User: The target is a transferase from Pseudomonadota.

Target sequence: MKPLFMNNRMFLWFVSFRHTMVGLRTLYLRKVYGMNLHPSVRISFKSHVDKTNPKGVVIGEDTVVAFNVTILAHDWATERYGAQNKITTTIGKKCFIGCGAIIMPDITIGDEVIVASGAVVTKDVPSHSLIGGNPARIIRSGIRTKSYGRLIDNDHATQSLAAKSVAG

Starting binder: GISDVEAVFIMFAIMDTKDDDIKDKLIDLVKDDPSAKKTVIASGLVPAEEQGDEESFKLYERIVSKLGN

The predicted pose of the binder on its target:
């Protein structure tokens, strides 16, 4: 859809309708699949959240999952018949999971974490981290975020220091 | 009757199931409810456009065709 030709009222309706649909999808994933999502979680329709072990998916308040993200909560290499070896993949509060990221199973991502686009997260991530790459590594520590994983301006000095030490 | 939320959940279930017979049974749940049909058609456009691939649009076209609009 192209918003360039919309007046303000049409645009606000379209944005509101899409936000409503995203919220209904979160409710659907919670009620039908039993996923452990905070109601405020926003997951792009283009992203894949594990429906093989949906109760193993845990995502905290105000976290956003961008498009083309894959969140895995099962691992055939360690699973026997049935679901007896349950895996939990946890993402904390106020995180932003960048487009194209892959979250491997049995991973705990803390609060206020930003996962850069295309990152492959293979290990636990401490809170307040900006991570990226394949395999993902910490680019910056000590970040703070507000709702939906957006960086806070008072982290600007910290960002400047971390930018000088960033490794790709 | 089928509420708007229930109709949207039926639409999500149609998109999630891999079994074509179950998809058709789910579509059939709303075909005799004029309000639920409208809700499924309107709400289904959002995930179809967001996913944007040919398979998603083909499924949406199948839903619209079977609901008779």
């Amino acid at each position: 859809m192209k918003p360039l030709f919309m007046n303000n009222r049409m645009f606000l309706w379209f944005v509101s309708f899409r936000h409503t649909m995203v919220g209904l999808r979160t409710l659907y994933l919670r009620k039908v699949y039993g996923m452990n999502l905070h109601p405020s979680v926003r997951i792009s329709f283009k992203s894949h959240v594990d429906k093989t072990n949906p109760k193993g998916v845990v995502i905290g308040e105000d976290t956003v999952v961008a498009f083309n993200v894959t969140i895995l909560a099962h691992d055939w290499a360690t699973e026997r018949y049935g679901a007896q070896n349950k895996i939990t993949t946890t993402i904390g509060k106020k995180c932003f999971i960048g487009c194209g990221a892959i979250i491997m199973p049995d991973i705990t991502i803390g609060d206020e974490v930003i996962v850069a686009s295309g990152a492959v997260v293979t290990k636990d991530v401490p809170s307040h981290s900006l991570i990226g790459g394949n395999p993902a590594r910490i680019i910056r520590s000590g970040i703070r975020t507000k709702s939906y994983g957006r960086l806070i301006d008072n982290d600007h000095a910290t960002q400047s220091l971390a930018a000088k030490s960033v490794a790709g | 009757g089928i509420s708007d939320v229930e109709a949207v959940f039926i639409m999500f279930a149609i998109m999630d199931t891999k079994d074509d017979d179950i998809k058709d049974k789910l579509i059939d749940l709303v075909k005799d409810d004029p309000s639920a049909k409208k809700t499924v058609i309107a709400s289904g456009l959002v995930p179809a456009e967001e996913q944007g691939d040919e398979e998603s649009f083909k499924l949406y076209e199948r839903i619209v065709s079977k609901l008779g609009n």

Model: All structures here are modelled, so every effect on binding is a prediction, not a measurement.

User: What does the first trial, V to F at position 8 of the binder, do?

Model: It is predicted to be neutral, so the baseline keeps V8. On helix 1, valine touches the target's M21 and L24, and phenylalanine also reaches F17. Gains and losses elsewhere, including a lost hydrogen bond to target Y28, may cancel out.

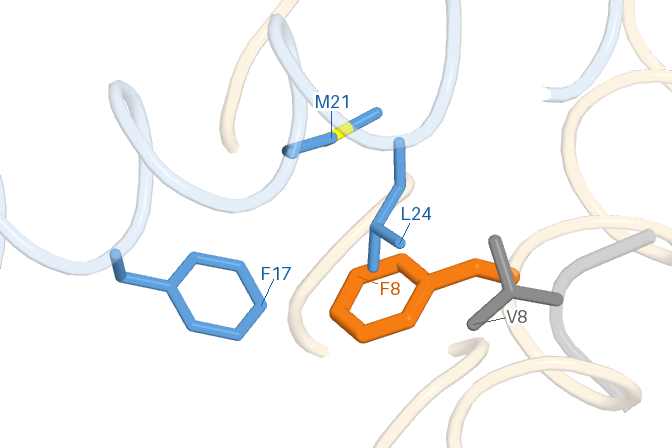
V to F at position 8, with the old side chain gray, the new one orange, and target F17, M21 and L24 blue. These views use one predicted model apiece and draw its polar contacts as dashes; the description keeps to bonds found in a majority of the models.

User: And D to L at position 16?

Model: Predicted affinity falls. D16, on helix 1, hydrogen-bonds to target Y28 and Y33 and forms a salt bridge with K51. The variant cannot be placed reliably, but leucine's inability to make those bonds is a likely cause.

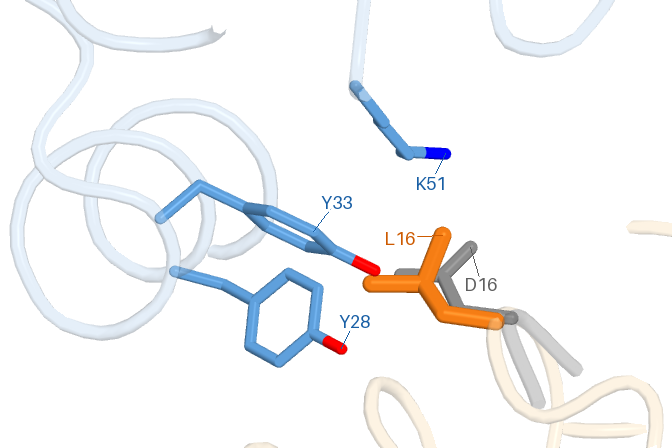
D to L at position 16, overlaid on the earlier pose beside target Y28, Y33 and K51.

User: What about F to I at position 12?

Model: The modelled interaction gets weaker. This helix 1 ring lies among target M21, L24, R25, Y28 and F45. No dependable pose emerges for isoleucine, which may be too small to span them.

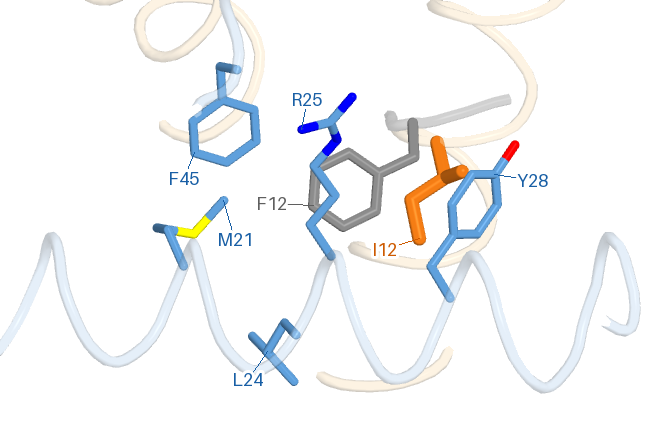
F to I at position 12, overlaid on the earlier pose among target M21, L24, R25, Y28 and F45.

User: Take A to E at position 13 with E to D at position 50.

Model: The pair is predicted to be deleterious. In the baseline, A13's backbone hydrogen-bonds to target Y28, while E50 on helix 3 pairs with target R18 and contacts F45 and K46. The new contacts are uncertain, and neither mutation can be blamed alone.

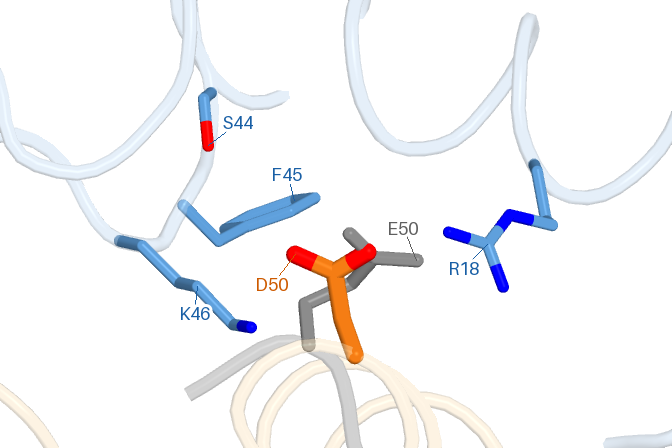
E to D at position 50, overlaid on the earlier pose near target R18, F45 and K46.

User: What if E to D at position 50 comes with E to M at position 49?

Model: The modelled interface improves, and this becomes the baseline. E49 has no steady partner, whereas methionine rests against target P3 and F14, and D50 preserves the salt bridge to R18. The added nonpolar contact plausibly helps, though its effect is not isolated.

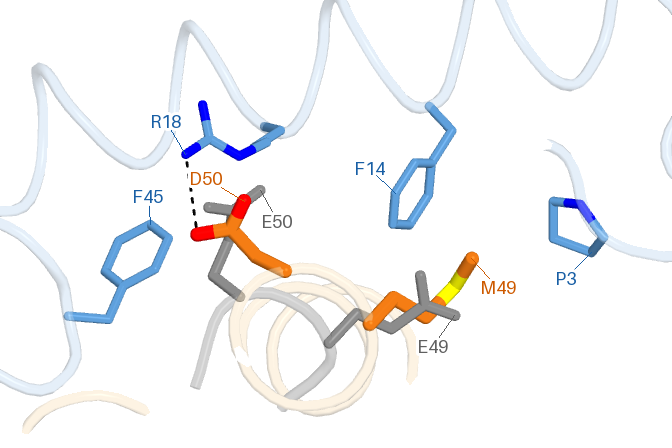
E to M at position 49 and E to D at position 50 near target P3, F14 and R18, with the old binder overlaid on the new pose.

User: How about V to N at position 8, F to I at position 9 and D to Y at position 16?

Model: Predicted affinity falls sharply. The baseline's V8 touches target L24, its F9 meets L24, L27, Y28 and V32, and its D16 pairs with R25 and K51. The variant's placement is unresolved, but losing nonpolar packing and a charge together could explain the drop.

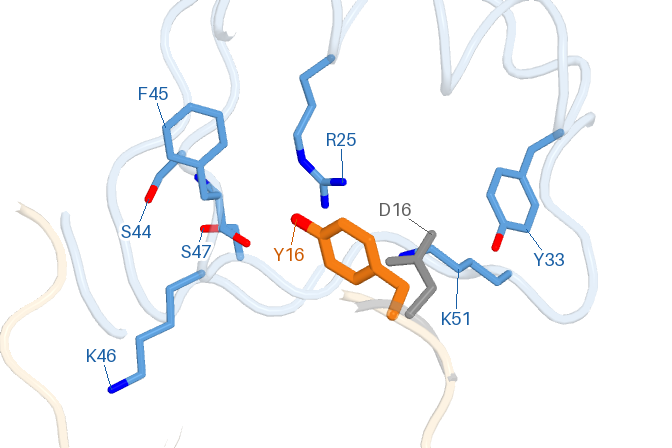
D to Y at position 16, overlaid on the earlier pose near target R25, Y33 and K51.

User: What does D to I at position 50 do?

Model: The modelled interaction gets much weaker. No trustworthy pose results, but isoleucine cannot replace aspartate's salt bridge to target R18, suggesting that the negative charge matters.

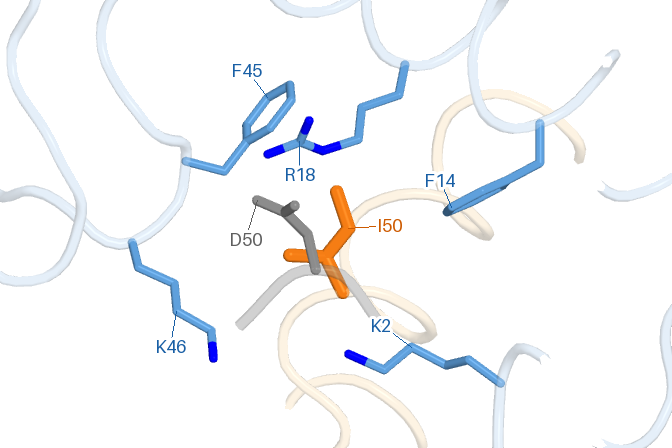
D to I at position 50, near target F14, R18, F45 and K46.

User: And F to L at position 9?

Model: This mutation is predicted to be deleterious. The ring covers target L24, L27, Y28 and V32. Leucine is also nonpolar but may cover less of that patch, although its contacts remain uncertain.

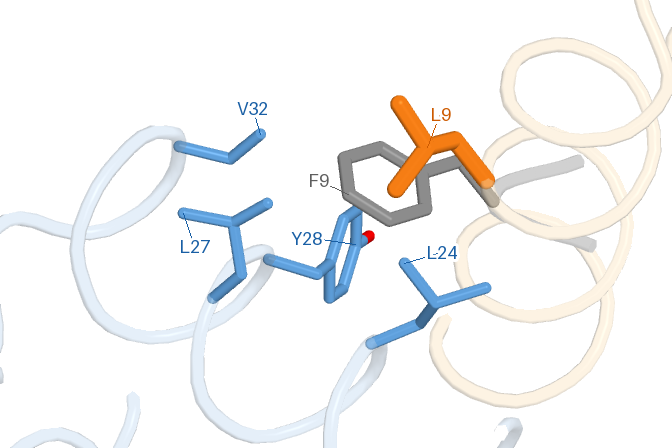
F to L at position 9, beside target L24, L27, Y28 and V32.

User: Consider F to W at position 12, A to E at position 13 and D to Q at position 50.

Model: Predicted affinity drops steeply. In the baseline, F12 is surrounded by target residues, A13 grazes target Y28, and D50 pairs with target R18. Crowding by tryptophan or the lost salt bridge could contribute, but there is no reliable structure and the effects cannot be separated.

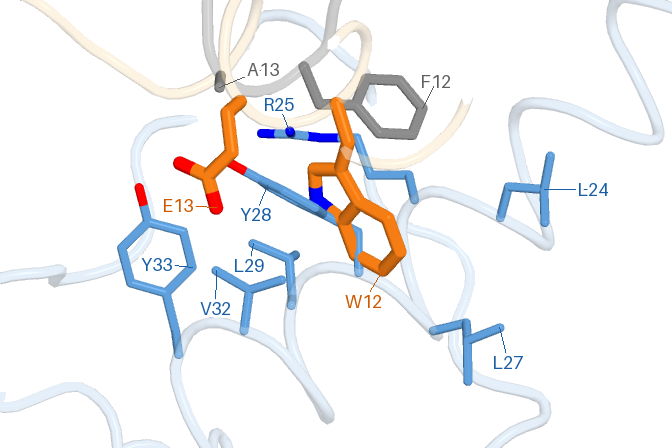
F to W at position 12 and A to E at position 13, overlaid on the earlier pose near target L24, R25 and Y28.

User: What happens with P to L at position 47?

Model: The modelled interaction gets much stronger, and L47 joins the baseline. Proline touches only target F45, while leucine also reaches M21. Nearby, binder D50 and Q51 gain hydrogen bonds involving backbone atoms, with target K46 and F45 respectively. Leucine may fill the space better, and removing proline may relax helix 3.

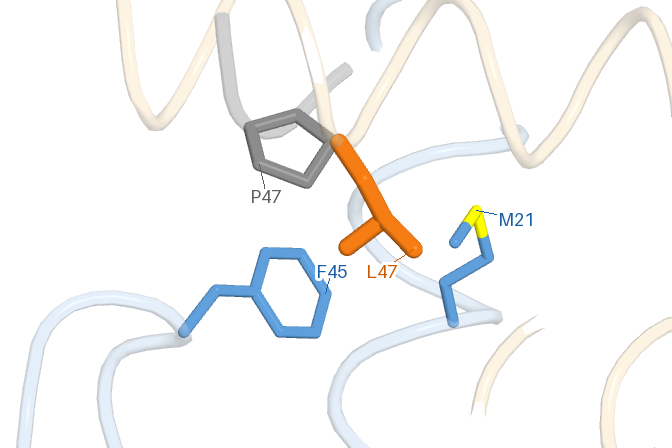
P to L at position 47, beside target M21 and F45.

User: And V to L at position 46?

Model: The modelled interface deteriorates markedly. Both side chains contact target F14, F17, R18 and M21, so their partners do not explain it. The longer leucine may displace helix 3, consistent with binder S43 losing target F17 and binder M49 losing target P3.

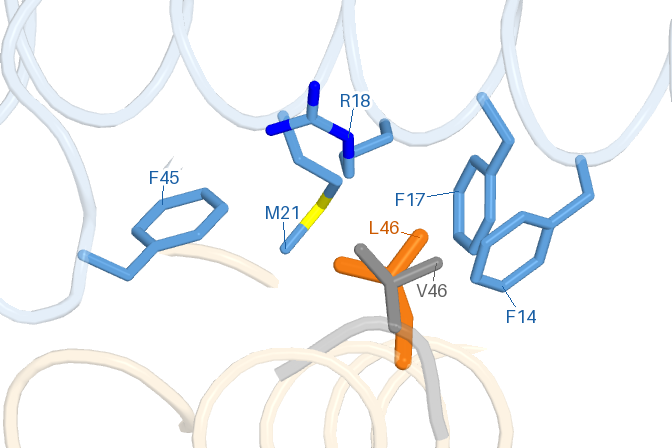
V to L at position 46, among target F14, F17, R18 and M21.

User: How does D to F at position 4 fare?

Model: Predicted affinity rises, so F4 is carried forward. Aspartate makes no consistent contact from this spot on helix 1, whereas phenylalanine meets target F17. Aromatic packing probably outweighs the loss of binder D16's packing against target Y33.

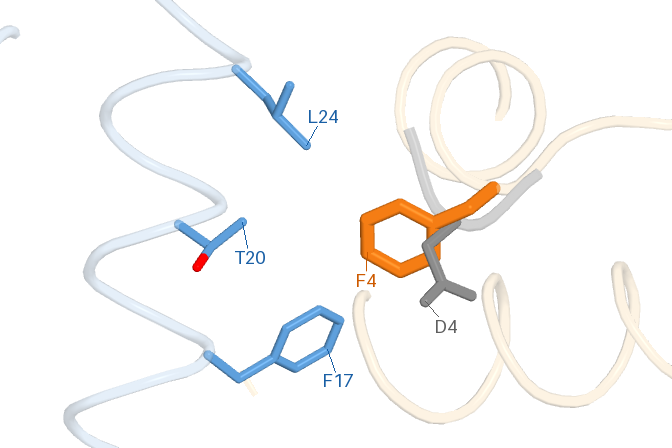
D to F at position 4, near target F17, T20 and L24.

User: What about S to V at position 43?

Model: It is predicted to be strongly deleterious. Serine on helix 3 touches target F17 and M21, but valine retains only M21. Binder F4, F9 and F12 also lose contacts, suggesting that a branched side chain here disturbs how helix 1 sits.

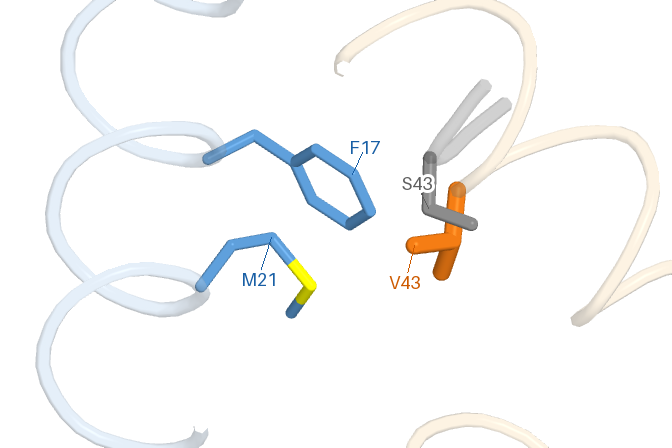
S to V at position 43, beside target F17 and M21.

User: Take F to D at position 4, F to Y at position 12 and L to A at position 47.

Model: The modelled interaction becomes far weaker. This removes the ring touching target F17, adds a hydroxyl to the ring near target L24 and Y28, and shortens the side chain reaching target M21 and F45. Any of these could hurt, and the resulting arrangement is unclear.

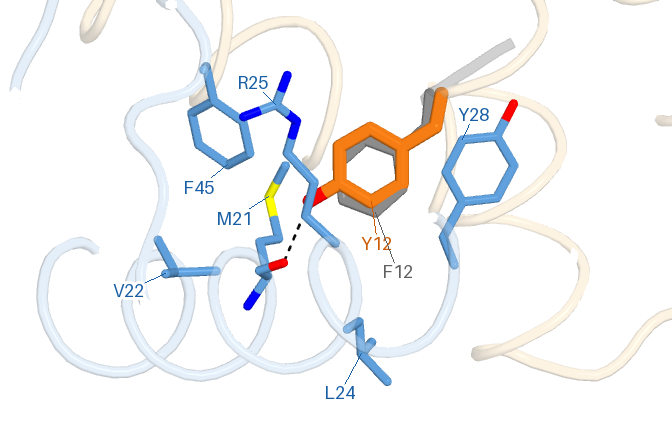
F to Y at position 12, among target M21, L24, R25, Y28 and F45.

User: And S to T at position 43 with L to S at position 47?

Model: Predicted affinity falls a long way. T43 loses serine's contact with target F17, while S47 gives up target F45 and only brushes M21. Both losses echo the single mutations at these positions, but their shares are unknown.

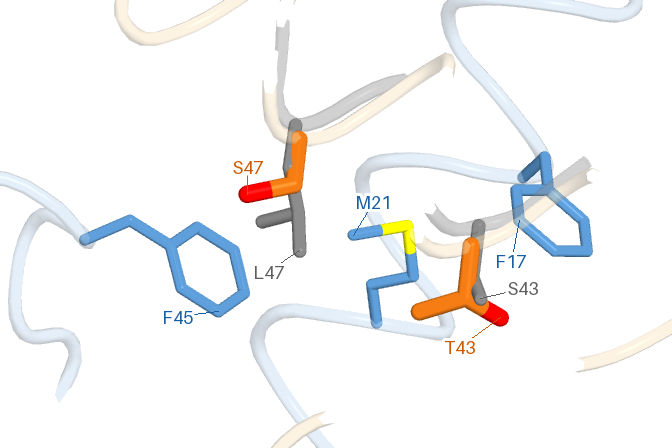
S to T at position 43 and L to S at position 47, near target F17, M21 and F45.

User: What about F to Y at position 9, M to F at position 11 and M to Y at position 15?

Model: Together they are predicted to be beneficial and enter the baseline. On helix 1, F11 reaches target M21 where methionine has no steady contact, and Y15 lies against target R25, which methionine only skims. Y9 keeps target L24 and Y28 but loses L27 and V32. Broader aromatic coverage may explain the gain, though no single mutation can be credited.

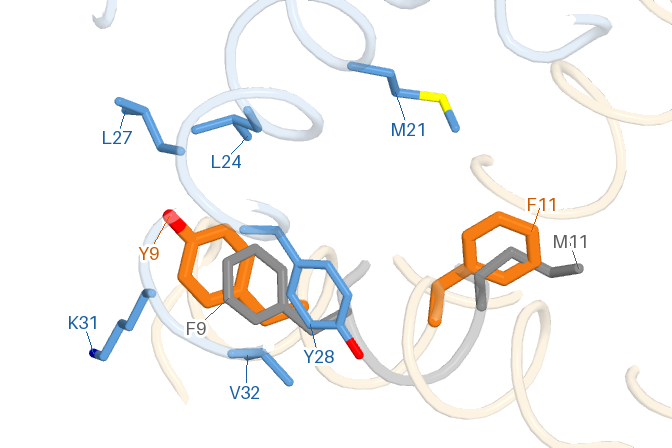
F to Y at position 9 and M to F at position 11, near target M21, L24, L27 and Y28.

User: Which design is best overall?

Model: This baseline, whose predicted affinity is far above that of the start: GISFVEAVYIFFAIYDTKDDDIKDKLIDLVKDDPSAKKTVIASGLVLAMDQGDEESFKLYERIVSKLGN

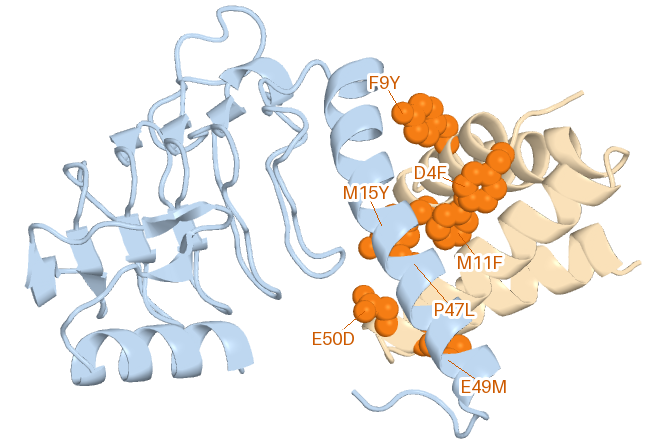
The final complex, with the target pale blue, the binder pale orange, and side chains that differ from the start as orange spheres.

User: What does this target want from a binder?

Model: The predictions favor nonpolar coverage of target F14, F17, M21, L24, Y28 and F45, flanked by acidic side chains. On the binder's helix 1, that means aromatic rings at positions 4, 9 and 12, possibly also 11 and 15, and aspartate at 16 facing target R25 and Y33. On helix 3, they favor a small serine at 43, valine at 46, leucine at 47, probably methionine at 49, and an acid at 50 for target R18.

They disfavor nonpolar replacements for the acids at 16 and 50, aliphatic replacements for the rings at 9 and 12, and extra bulk at 43 or 46, where even a modest increase carries a large predicted cost.